User: The target is a YrhB domain-containing protein from Acetobacteraceae.

Target sequence: MRRALLAAALAACAPLRAEEERMSGQSPRAPGPVRDRATAIAVAMEAVAAADPTTDWVPVEEATRERPFGWVVFYTTRAHRETGEPRFMKPGNGPVAVERAMGQVTMLPSAGNPDFVIGVFEAAWTERQRR

Starting minibinder sequence: SPRMEAFIDMVKAALRKILRERDLSEKQKKKIRRRFRKLLKKLKKKLDEEVSQEEINEFMEEFGDIVYGNQ

Computed backbone of the complex, before any changes:
Amino acid sequence: MRRALLAAALAACAPLRAEEERMSGQSPRAPGPVRDRATAIAVAMEAVAAADPTTDWVPVEEATRERPFGWVVFYTTRAHRETGEPRFMKPGNGPVAVERAMGQVTMLPSAGNPDFVIGVFEAAWTERQRR
Amino acid sequence: SPRMEAFIDMVKAALRKILRERDLSEKQKKKIRRRFRKLLKKLKKKLDEEVSQEEINEFMEEFGDIVYGNQ
């Protein structure tokens, strides 16, 4: 009796369980190709929020760069975005690379000039293409 | 950790491309590879504890110096 009722209850909750698995922190990547800047920003910010859910992270959308692999998304705290005051920065957080092919997300290190870090990522991406 | 393994794979792939494309002698390439291995060994010494974002950032600064800074 109890086990039969549990089986029926679980069947009735099947959509909820699938939703719970999606909510349990599966890949923040889009489930396939990323074709535009707005989608790349959304995908990147999902990864940023997953990595630090306690900070109010916002994108610096106009700083987004398009590269051969996809996009590089920059972000900061809302307080820094709204005030411009350095005390609201959280330094040491690099930008996010979003690849267009399957929406792969890579949290890049912060290492002075972002051009170098982006260049390292792009070089690695290019090496993978040679296969 | 999977994140750390992905980071290491990324920098190794980048090093291969950089050494292939730069006009460097084999002696220069050997020196760069040796310095990179030492740098990577320092990072891997933290195997039993999570490597901080600050340590990853410092690694990237040193990597840049090895490949583009002083010989």

Reply: Every structure and binding outcome here is predicted from models of the target and binder together, not measured.

User: Would the binder swap R3V tighten or loosen the grip on the target?

Reply: Loosen it greatly, by prediction, so the starting design remains the current lead. Binder R3, in helix 1, has no consistent contact with the target, yet with valine there the binder cannot be placed reliably. The contacts don't explain the loss.

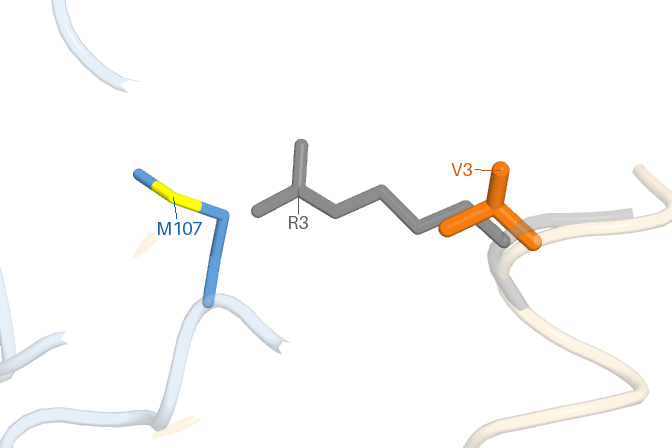
R3V is overlaid on the earlier pose, with the old side chain gray, the new one orange and target M107 blue. In every panel, a dashed line is a polar contact in that particular model; the text follows the consensus of the predictions, so the two can differ.

User: I'm worried E61L might wreck binding. Should I be?

Reply: Yes, binding is predicted to worsen sharply. In helix 3, E61 rests against target A111 and hydrogen-bonds to the backbone of target G112. With leucine, no dependable complex emerges. Its side chain cannot form that bond, which suggests this target loop needs a polar partner.

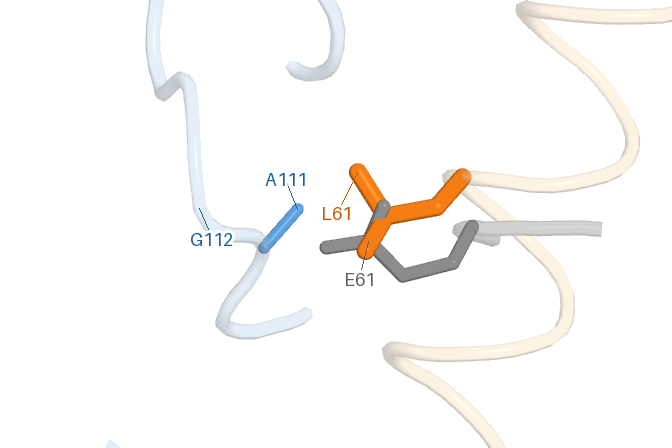
E61L is shown beside target A111 and G112.

User: Does the binder bind the target better with K17T?

Reply: Yes, predicted binding improves, and this becomes the current lead. K17, in helix 1, lies against target A123 and T126. Threonine keeps both contacts and adds hydrogen bonds to the target backbone at A123 and E127, so a short polar side chain may suit this close approach between helices. The binder also shifts: its R3, F7 and A14 gain contacts with target A11, C13 and A123 respectively, while its M10 leaves target A124 and its N57 leaves target S110.

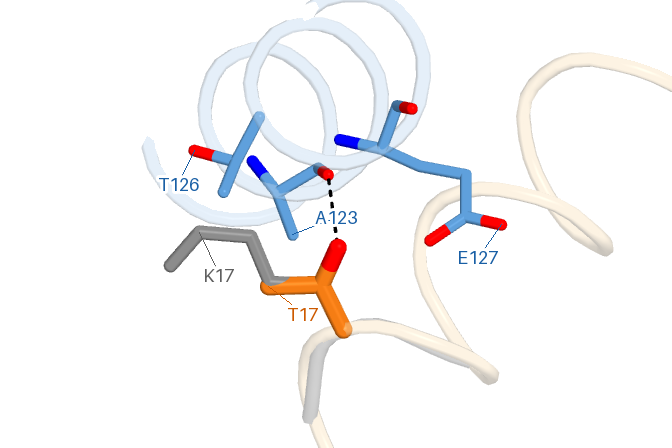
K17T is shown with target A123, T126 and E127, the old binder overlaid on the new pose.

User: Would A14I strengthen or weaken the hold?

Reply: Weaken it severely, the prediction says, so A14 stays. This helix 1 alanine nestles among target V120, A123 and A124, and with isoleucine the binder finds no convincing position. The gap probably has room for a methyl group but not a bulky, branched side chain.

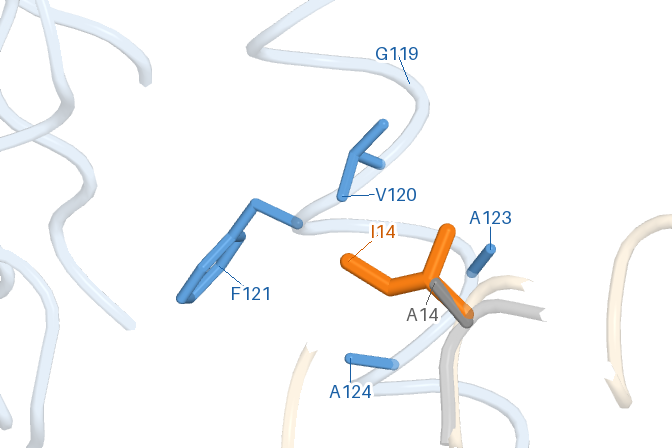
A14I is overlaid on the earlier pose near target V120, A123 and A124.

User: Should I worry about R3E?

Reply: Yes, binding is expected to weaken, and R3 is kept. In the current lead, binder R3 touches target A7, L10 and A11 and forms a salt bridge with target E20. Glutamate retains only the alanine contacts. Losing the charge pair is a plausible cause, even though binder N57 regains target S110.

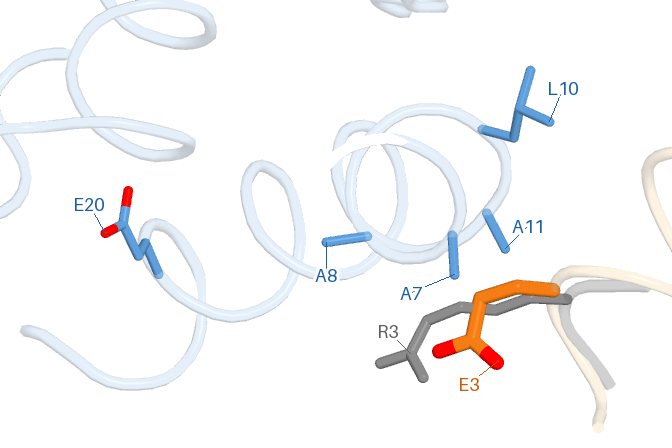
R3E is shown with target A7, L10, A11 and E20.

User: Is binding better with E5L+I18M+Y68M?

Reply: No, it is predicted to be worse, so the set is dropped. In helix 1, position 5 has no lasting target contact either way, while M18 settles against target V120 and A123, where I18 only grazes A123. In helix 3, Y68M gives up the contact with target F116. The binder shifts and loses its contacts from R3 to target A11 and from F7 to target C13. The missing aromatic ring may matter, but this round cannot separate the swaps.

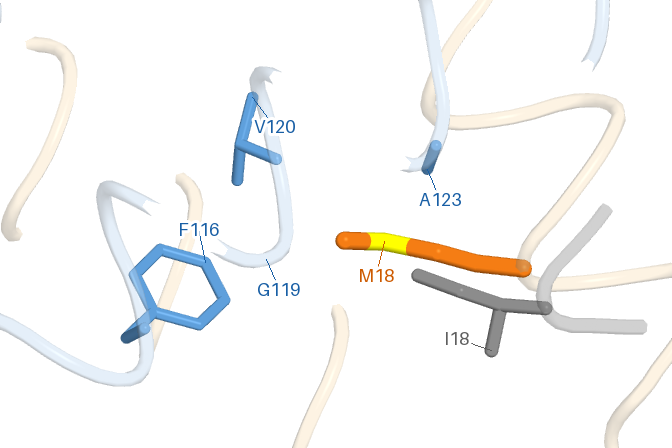
I18M is shown with target F116, V120 and A123.

User: Would R20I tighten or loosen the grip?

Reply: Loosen it a great deal, as modelled. R20, in helix 1, forms a salt bridge with target E127 and lies along target R130 despite their like charges. Isoleucine merely brushes R130, and binder R16 also loses E127 as the pose moves. Helix 3 gains some contacts with the target loop, but these apparently cannot replace the charge pair.

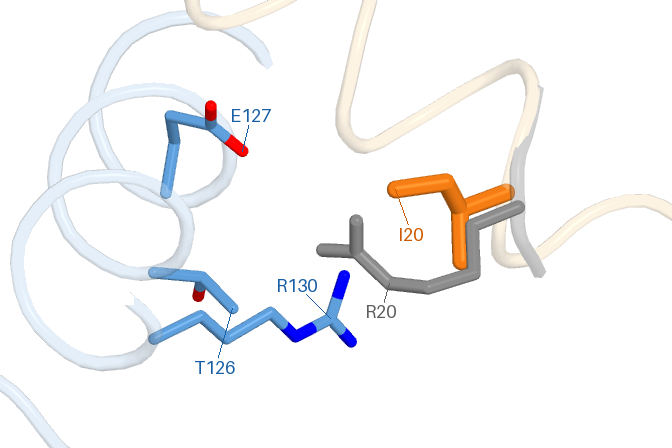
R20I is shown with target T126, E127 and R130.

User: I'm concerned M10W might hurt binding. Should I be?

Reply: Yes, computed binding is far worse. M10, in helix 1, lightly touches target C13, V120, F121 and A124, whereas the tryptophan variant has no trustworthy placement. Light contact need not mean spare room: a large, rigid ring may not fit where flexible methionine does.

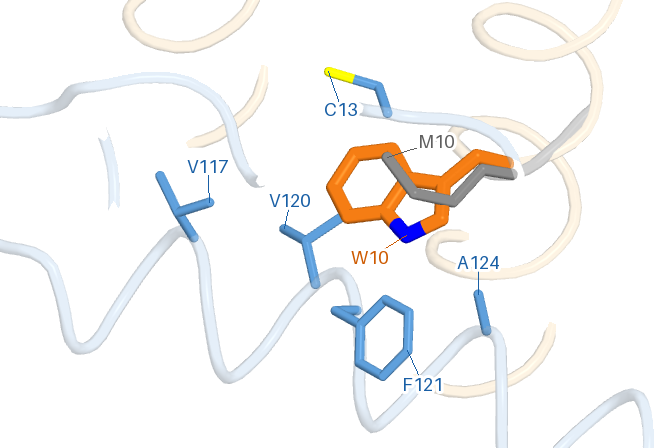
M10W is overlaid on the earlier pose near target C13, V120, F121 and A124.

User: Does the binder do better with T17I?

Reply: No, its predicted binding is much worse. Isoleucine touches target A123 and E127 but loses threonine's hydrogen bonds to their backbone. The binder moves, drawing its A14 away from target A123 and A124 and its R16 away from E127. Both side chains branch at the same carbon, so threonine's hydroxyl and smaller size are the likely advantages, consistent with its also beating lysine.

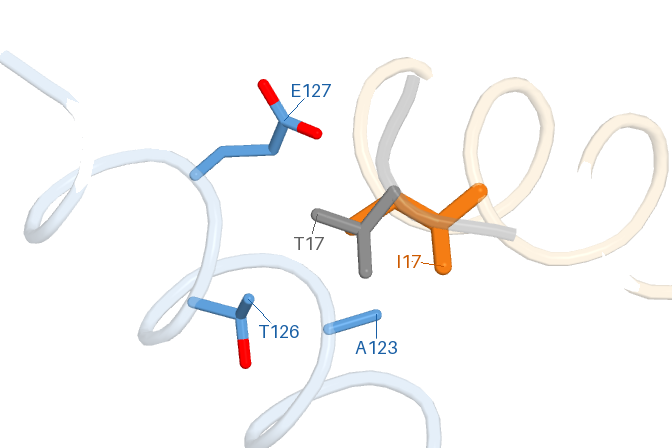
T17I is shown with target A123, T126 and E127.

User: Would R16N+R20E+M60F firm up or loosen the hold?

Reply: Loosen it drastically, by prediction. In the current lead, binder R16 and R20 both engage target E127, while M60, in helix 3, sits against target F116 and V120. The variant has no reliable bound arrangement. Glutamate could repel E127 and phenylalanine could crowd the hydrophobic patch, but no single swap can be blamed.

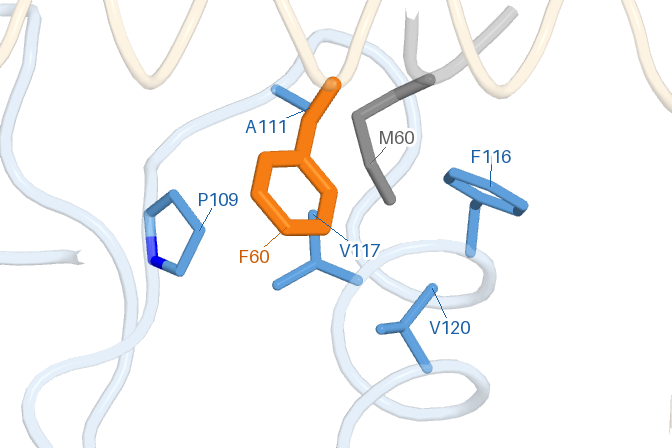
M60F is shown with target P109, A111, F116 and V120.

User: Is E49F anything to worry about?

Reply: Yes, binding is predicted to fall steeply, leaving the K17T design as the current lead. E49, in a binder loop, only skims the target's R3, and with phenylalanine the binder's placement becomes uncertain. So faint a contact doesn't account for so large a drop.

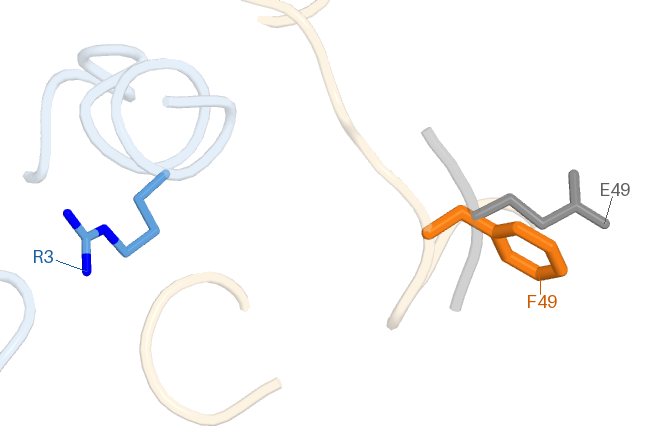
E49F is shown with target R3.

User: Does the binder bind better with E5L+I18M+Q53K?

Reply: Yes, better in the prediction, and all three swaps enter the current lead. Q53, in helix 3, only grazes target L6, A9 and S110, whereas lysine lies against target G92 and hydrogen-bonds to N93. Binder M18 again meets target V120 and A123, and L5 has no steady partner. Binder N57 and M60 regain target S110 and P109 respectively, though T17 loses its bond to the target E127 backbone.

E5L+I18M also appears in the losing round with Y68M, so the difference lies in adding K53, keeping Y68, or both.

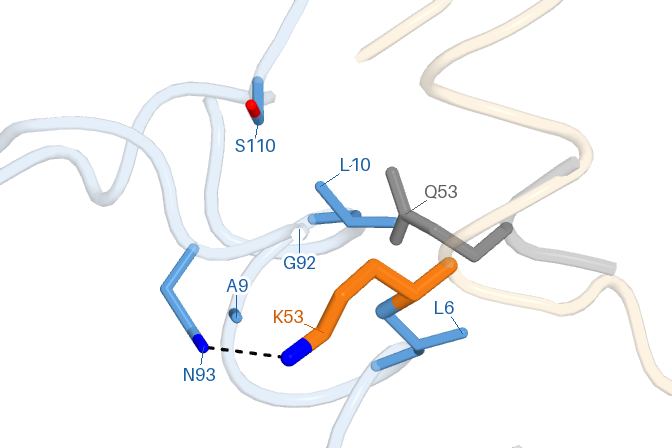
Q53K is shown with target L6, A9, G92, N93 and S110.

User: Would M18A+K53V+N57Y tighten or loosen the grip?

Reply: Loosen it badly, according to the prediction, so none is kept. The swaps replace binder M18 against target V120 and A123, binder K53 bonded to target N93, and binder N57 bonded to the target S110 backbone. No credible complex remains. Lost hydrophobic contact and disrupted hydrogen bonds could both contribute, in unknown shares.

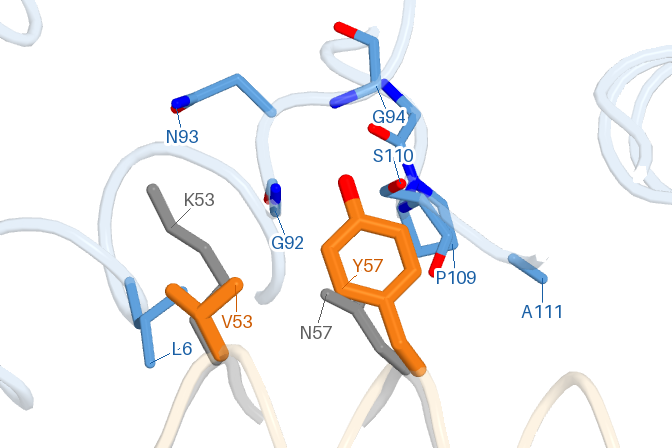
N57Y and K53V are overlaid on the earlier pose near target G92, N93, P109 and S110.

User: I'm worried G64H might wreck binding. Should I be?

Reply: No, it is expected to enhance binding, and H64 joins the current lead. Glycine at this helix 3 position scarcely reaches target F116, while histidine rests against it. The pose adjusts, bringing binder M10 onto target V120 and binder M60 onto target A111. The new ring probably helps cover F116, and replacing glycine may also steady the helix.

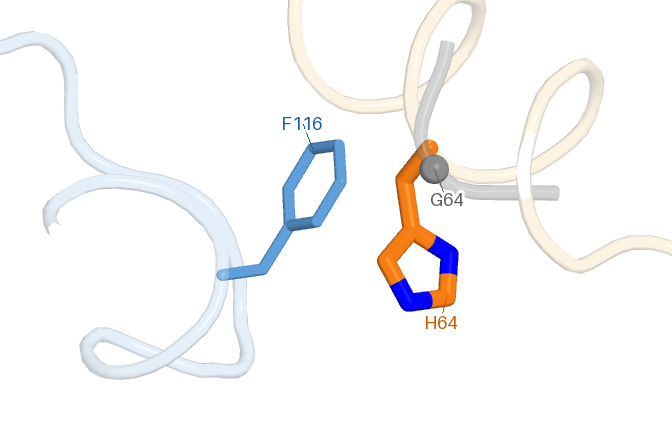
G64H is shown with target F116.

User: Is the target bound better with L43M?

Reply: No, modelled binding is far worse, so L43 stays. Neither side chain at this helix 2 position makes regular contact with the target. Still, the binder shifts, its M10 losing target V120 and F121 as its M18 gains target F116. Any effect seems indirect, perhaps through the way the binder's helices fit together.

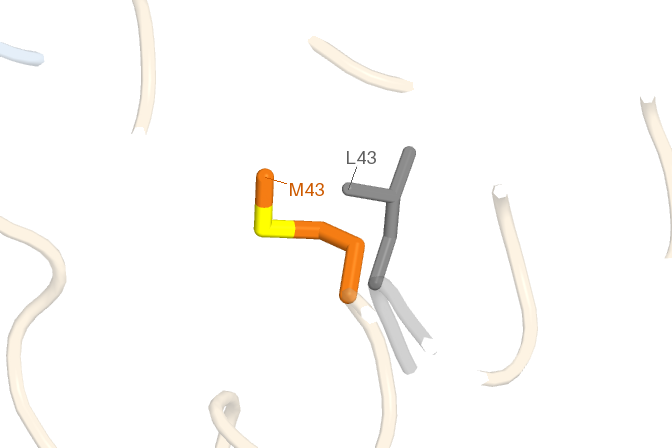
L43M is shown with the old binder overlaid on the new pose and no target residue close enough to draw.

User: Would E61N strengthen or weaken the grip?

Reply: Weaken it, by prediction. Asparagine only brushes target A111 and G112, losing glutamate's hydrogen bond to the G112 backbone. Among other changes, binder N57 loses its bond to target G92, and binder M60 leaves A111. Taken with E61L, this suggests polarity alone is not enough, and that glutamate's reach or charge matters.

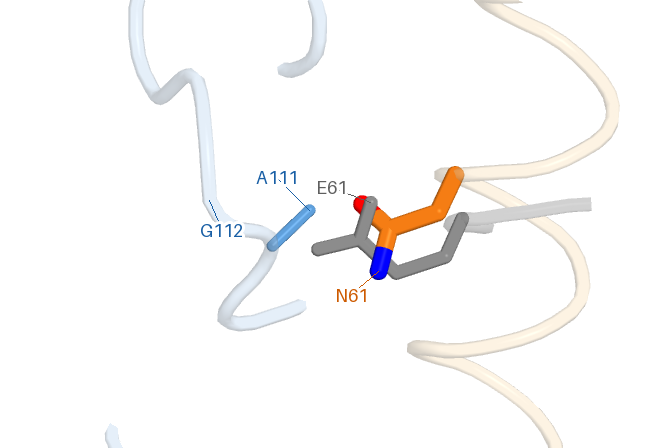
E61N is shown with target A111 and G112.

User: Should I be concerned about E21L+N57S+M60L?

Reply: Yes, binding is predicted to worsen. E21L removes a faint helix 1 contact with target T126. Serine lacks N57's hydrogen bonds to the target backbone at G92 and S110, and leucine keeps target P109 but loses M60's contacts with A111, F116 and V120. As the pose shifts, binder K53 and E61 lose their hydrogen bonds too. The shorter helix 3 side chains may fail to reach their partners, though the swaps aren't tested separately.

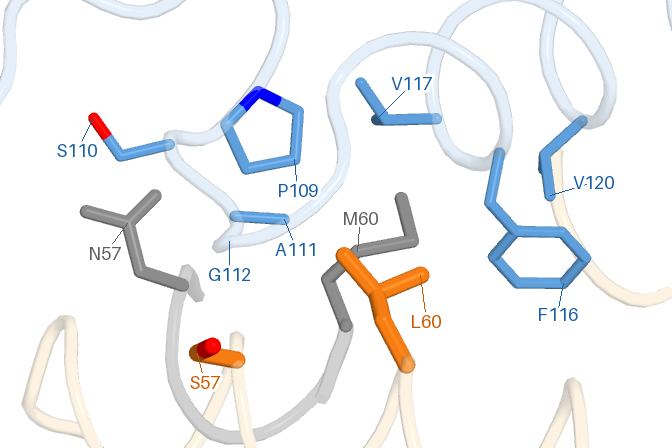
M60L and N57S are shown with target P109, S110, A111, F116 and V120.

User: Does the binder bind better with E54Q?

Reply: No, much worse in the prediction, and the current lead stands. E54, in helix 3, has no persistent target contact, and glutamine just grazes the target's R3. The binder moves, its M10 losing target V120 and its M60 losing target A111, while its M18 gains target F116. The contacts at position 54 leave this unexplained.

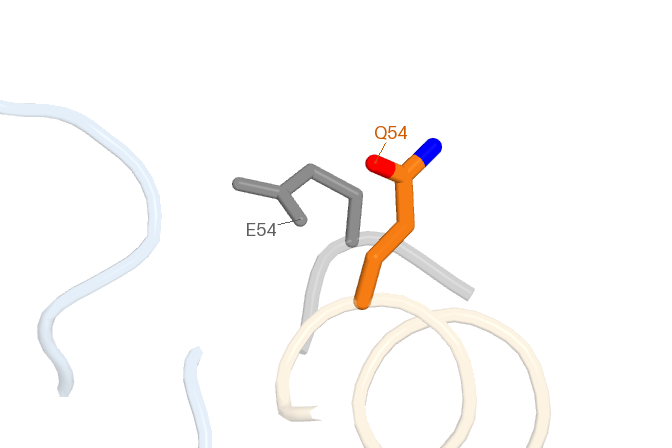
E54Q is shown with no target residue close enough to draw.

User: Which design comes out best overall?

Reply: The one carrying E5L+K17T+I18M+Q53K+G64H. It is predicted to bind far better than the start, and its interface is modelled with confidence.

Final sequence: SPRMLAFIDMVKAALRTMLRERDLSEKQKKKIRRRFRKLLKKLKKKLDEEVSKEEINEFMEEFHDIVYGNQ

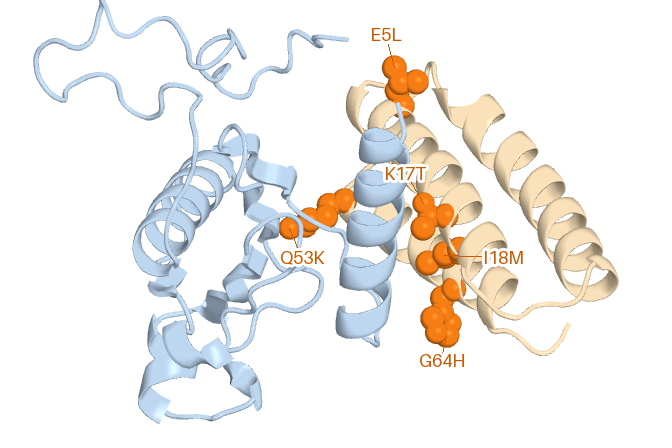
The whole final complex is shown with the target pale blue, the binder pale orange and the side chains that differ from the start as orange spheres.

User: What does this target want from a binder?

Reply: The predictions favor two binder helices covering the target helix from F116 to R130 and the loops beside it.

On binder helix 1, they favor flexible methionine at 10 and small alanine at 14 against the hydrophobic surface around target V120, and threonine at 17 to bond with the target backbone. Arginines at 16 and 20 engage target E127, the latter through a salt bridge.

On binder helix 3, they favor hydrogen-bonding side chains that reach the target loops: K53 to N93, N57 to G92 and S110, and E61 to G112. Binder M60 spans target P109, A111, F116 and V120, while the rings of binder F63, H64 and Y68 gather around target F116. The evidence for binder R16, M18, K53, N57, M60 and Y68 comes only from combined swaps, and F63 is untested.

The predictions argue against bulk at binder positions 10 and 14, hydrophobic replacements at 17, 20 and 61, and a shorter, neutral side chain at 61. They also favor keeping binder R3, L43, E49 and E54, where swaps cost predicted binding even though these positions lie outside the main interface.